# A nanobody against a DUF4348 protein from Porphyromonas

The surface that this nanobody covered was a helical patch of a DUF4348 domain-containing protein from Porphyromonas, where a leucine and a lysine lay among acidic side chains, with loops alongside.

Target sequence: MRHFLFFGLFLSILFAACNKNNVEEFDLFMKQFNEDLSFQKSRVIFPLKYEGYDIETDSLMLQEIPEEEWEEVDLSWDPSYKTRETDAYDREIIERKDTTIVHFQGVNNGINLEAVFVCKEGKWFLLHLSDRSM

Starting nanobody: QVQLVESGGGLVQAGGSLRLSCAASGSDFSDAIMGWYRQAPGKQRELVAAINSRGSTIYADSVKGRFTLSRDNAKNTVYLQMNSLKPEDTAVYYCNVEDGTDYWGQGTQVTVSS

Nothing was measured in a laboratory: all structures and effects on binding were computed predictions. Numbering ran sequentially along each chain and followed no antibody scheme.

In the starting model, binder residues I33, A50 and I58 together covered target L28 and K31. That lysine also formed hydrogen bonds with binder Y37 and N96 and a salt bridge with binder E98. In the binder's CDR2, N52, R54 and S56 met the acidic edge formed by target E25 and D27.

## CDR3 and the residues facing the helix

The predicted outcome of G100→E, in CDR3, was no real change in binding. The glycine had grazed target D78 and P79, whereas the glutamate rested against P79, and binder framework residue L47 gained contact with target K31. These contacts apparently added little, and the starting design was retained.

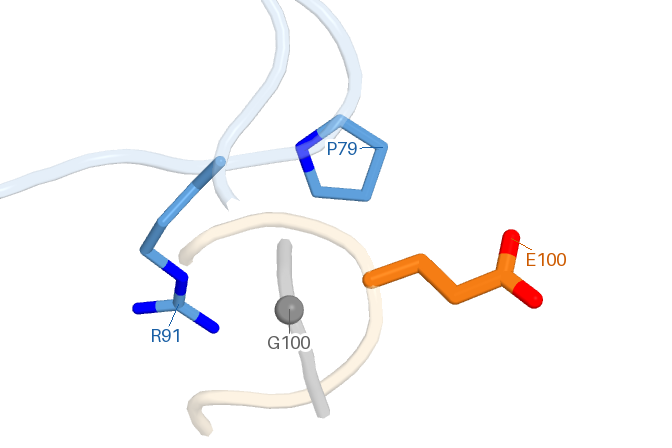
G100→E beside target P79 and R91, with the old side chain in gray, the new one in orange and target residues in blue. Dashes in these pictures mark polar contacts in a single prediction; only those that persist from model to model count as bonds in the text.

The mutant bearing N52→R and T101→V was predicted to stick far worse than the starting design. Binder N52 had hydrogen-bonded to target E25 and D27, while T101, in CDR3, had no stable partner. The mutant could not be placed reliably. Arginine may have been too long for the asparagine's niche despite its complementary charge, but neither replacement was tested alone.

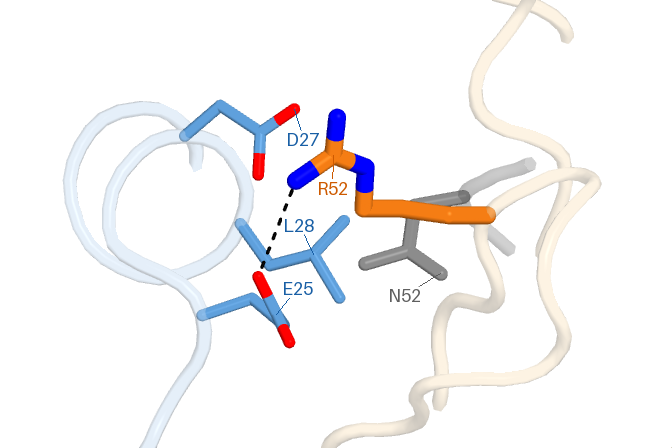
N52→R with target E25, D27 and L28.

Against the starting design, A50→Q with G100→R likely lost on predicted binding, and by a wide margin. Binder A50, in CDR2, had touched target K31, and G100 had skimmed the target loop at D78 and P79. No dependable binding geometry emerged. Either larger side chain might have crowded the interface.

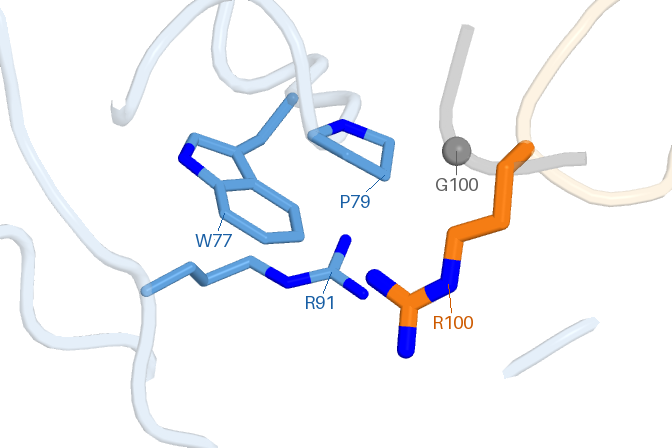
G100→R with target W77, P79 and R91.

For I58→F with G100→E, computed binding was greatly weakened. Binder I58, in CDR2, had leaned on target L28, and the mutant's contacts were uncertain. Since G100→E alone had been neutral, the phenylalanine was the likelier cause, perhaps because its rigid ring fitted poorly beside that leucine.

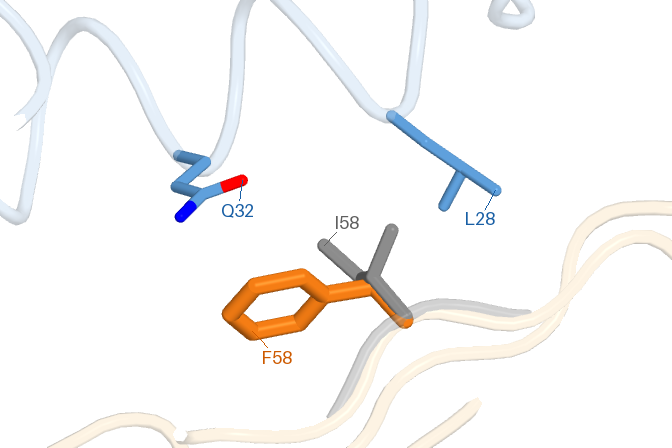
I58→F with target L28 and Q32.

The prediction for I33→K with S56→R was far worse binding. Binder I33, in CDR1, had lain across target D27, L28 and K31, and S56 had hydrogen-bonded to target E25. A lysine so near target K31 could have been repelled, but with paired replacements and no trustworthy structure, this remained conjecture.

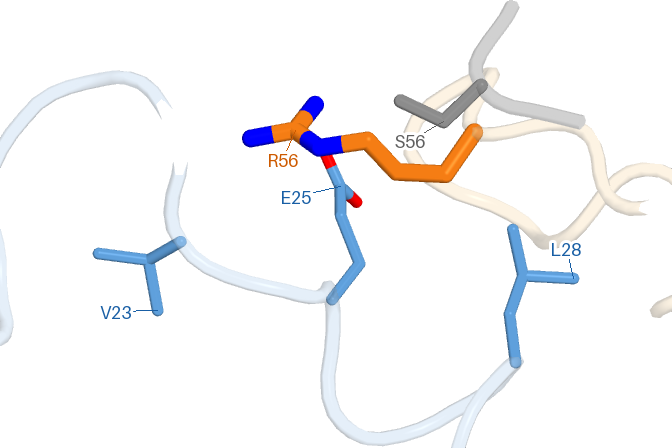
S56→R, laid onto the earlier design's pose, with target V23, E25 and L28.

## The target loop around P79

Introduced into the starting design, T101→Y produced a gain in predicted binding. Where the threonine had made no lasting contact, the tyrosine lay against target D78, P79 and S80. Aromatic rings often pack well on proline, and this one probably extended the interface onto the loop. The mutant became the best design so far.

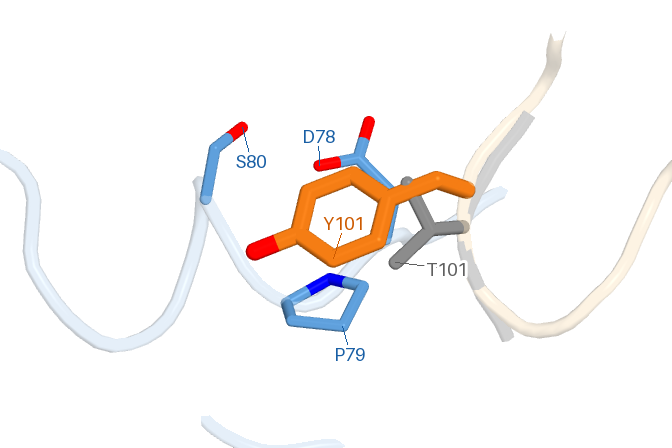
T101→Y with target D78, P79 and S80.

The modelled outcome of adding G100→F was a loss of binding. The glycine had brushed target W77, D78 and P79. Phenylalanine settled on P79, but binder Y101 lost its contact with target D78, suggesting that the neighbouring rings competed for room. Glycine stayed.

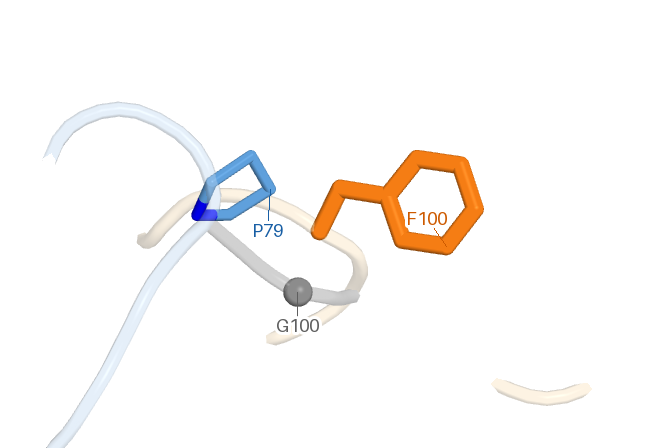
G100→F with target P79.

## The helix face at target L28 and K31

The mutant bearing A50→I was expected to stick better than the best design so far. Alanine had reached only target K31, while isoleucine also reached L28, plausibly filling a hydrophobic gap. Binder D102 gained a salt bridge to target K31, although binder E98 came near the like-charged target E35. Hydrogen bonds from binder Y37 to target K31 and from binder S56 to target E25 disappeared. The replacement was carried forward with T101→Y.

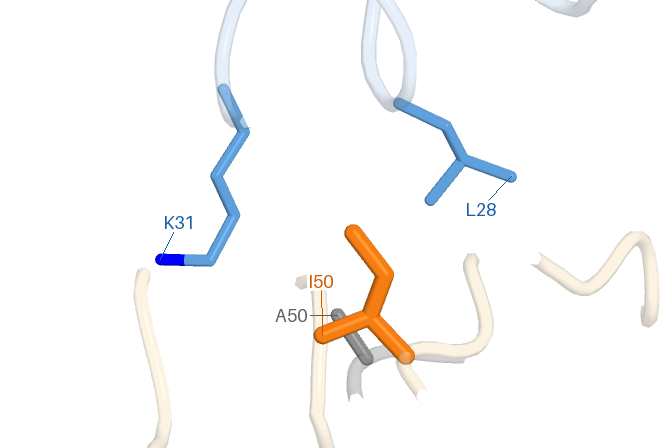
A50→I with target L28 and K31.

Against that design, I50→Y with E98→N likely lost heavily on computed binding. Binder I50 had spanned target L28 and K31, and E98, in CDR3, had paired with K31 while sitting near target E35. The mutant had no convincing placement. An oversized tyrosine, the missing salt bridge or both could have been responsible.

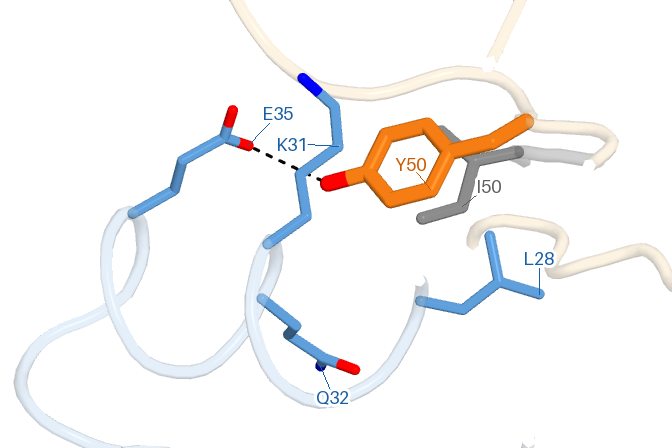
I50→Y with target L28, K31, Q32 and E35.

With I58→N, predicted binding was much weaker than in the best design so far. Asparagine still touched target L28, but a polar amide was presumably a poorer partner for leucine than isoleucine had been. Hydrogen bonds were also lost from binder N52 to target E25 and from binder Y101 to the backbone of target S80.

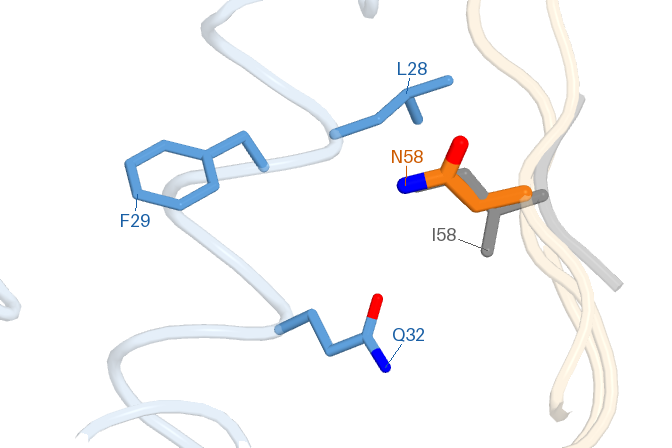
I58→N with target L28, F29 and Q32.

## The acidic residues and their neighbours

The prediction for S56→D with T57→S, both in CDR2, was far worse binding. Binder position 56 still touched target E25 but now set one negative charge beside another, and binder N52 lost its hydrogen bond to that glutamate. Either residue at position 57 only grazed target L28. Repulsion was a plausible explanation, though the replacements were not separated.

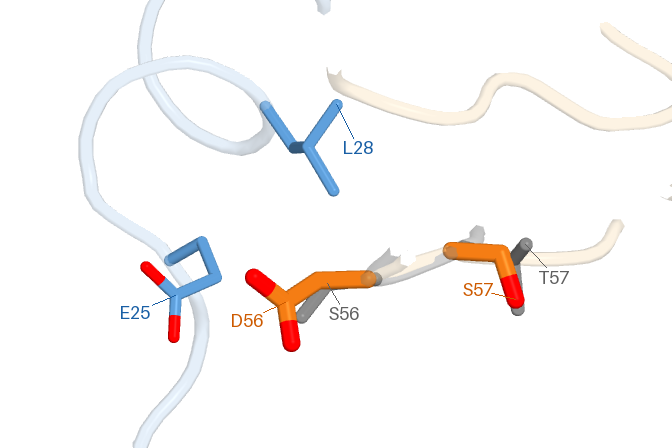
S56→D and T57→S with target E25 and L28.

Introduced into the best design so far, I33→L and D102→W produced a large loss in modelled binding. Binder I33 had fitted against target D27, L28 and K31, while D102, in CDR3, had paired with K31 close to target E35. Without a reliable structure, the contacts could not show whether altered branching or tryptophan's bulk mattered more.

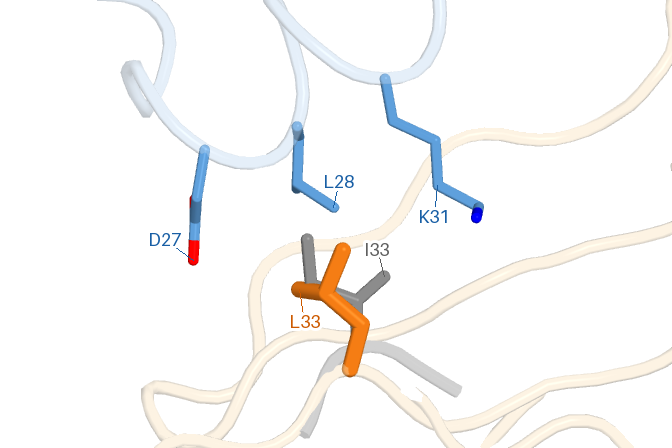
I33→L with target D27, L28 and K31.

The predicted outcome of Y101→L was a large loss of binding. Tyrosine had covered target D78 and P79 and hydrogen-bonded to the backbone of S80. Leucine kept only the D78 contact, and binder N52 no longer rested on target D27. Hydrophobicity alone seemed insufficient here, which pointed to the ring, its hydroxyl or both.

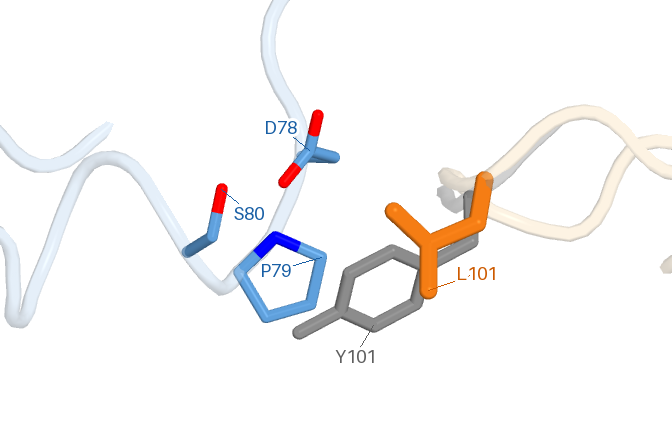
Y101→L with target D78, P79 and S80.

The mutant bearing R54→G was predicted to stick worse than the best design so far. Arginine had formed salt bridges with target E25 and D27, whereas glycine made no persistent contact, and binder N52 lost its hydrogen bond to E25. Positive charge at this position probably helped hold CDR2 against the acidic edge.

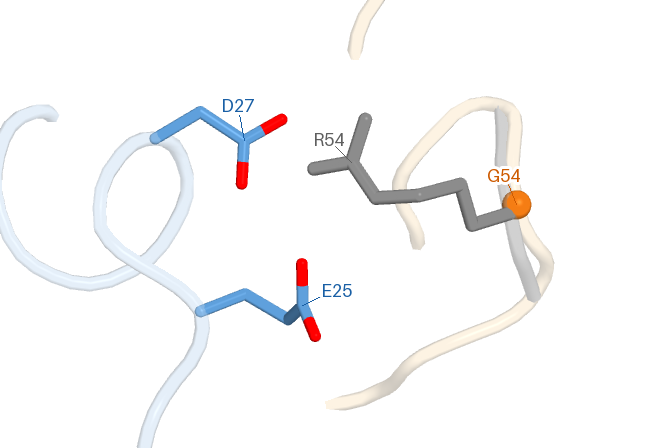
R54→G with target E25 and D27.

Against the best design so far, I58→V with D102→N likely won on predicted binding. Valine preserved the contact with target L28 using a smaller branched side chain. Asparagine only brushed target K31 and E35, giving up the aspartate's salt bridge to the former and its like-charge encounter with the latter. A better fit or reduced repulsion could have explained the gain, but neither replacement could be credited alone. Both were kept.

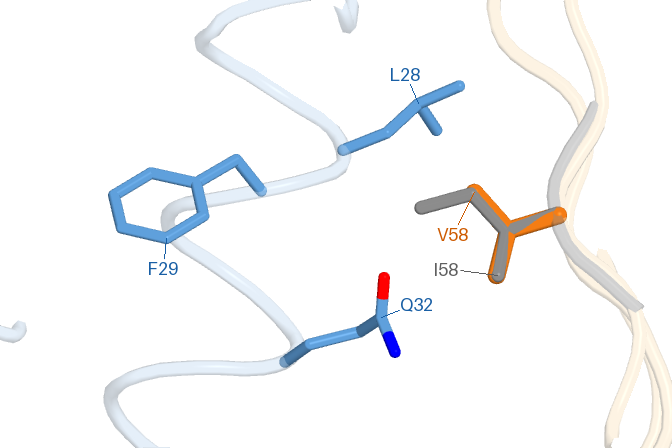
I58→V with target L28, F29 and Q32.

## The whole interface

The best design overall carried A50→I, I58→V, T101→Y and D102→N. It was predicted to bind far better than the starting nanobody, and its interface was modelled with confidence.

Final nanobody: QVQLVESGGGLVQAGGSLRLSCAASGSDFSDAIMGWYRQAPGKQRELVAIINSRGSTVYADSVKGRFTLSRDNAKNTVYLQMNSLKPEDTAVYYCNVEDGYNYWGQGTQVTVSS

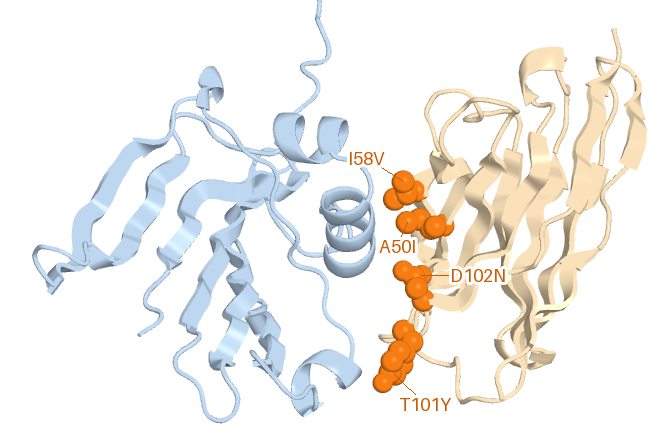
The final complex, with the target in pale blue, the binder in pale orange and the side chains that differ from the start as orange spheres.

The predictions favored branched aliphatic side chains over target L28 and K31, supplied by binder I33, I50 and V58, and a tyrosine at binder position 101 against the target's P79 loop. At target E25 and D27, they favored a positive R54 on the binder, accompanied by a hydrogen-bonding N52 and a small, neutral S56. Binder Y37, N96 and E98 remained around target K31, though their individual contributions were untested, and the best design had a neutral residue at position 102 near target E35.

The clearest things to avoid in the binder, according to the predictions, were asparagine and probably phenylalanine at 58, phenylalanine at 100 beside Y101, leucine at 101 and removal of the arginine at 54. Paired replacements argued more tentatively against negative charge at 56, glutamine or tyrosine at 50, and disturbing I33 or N52.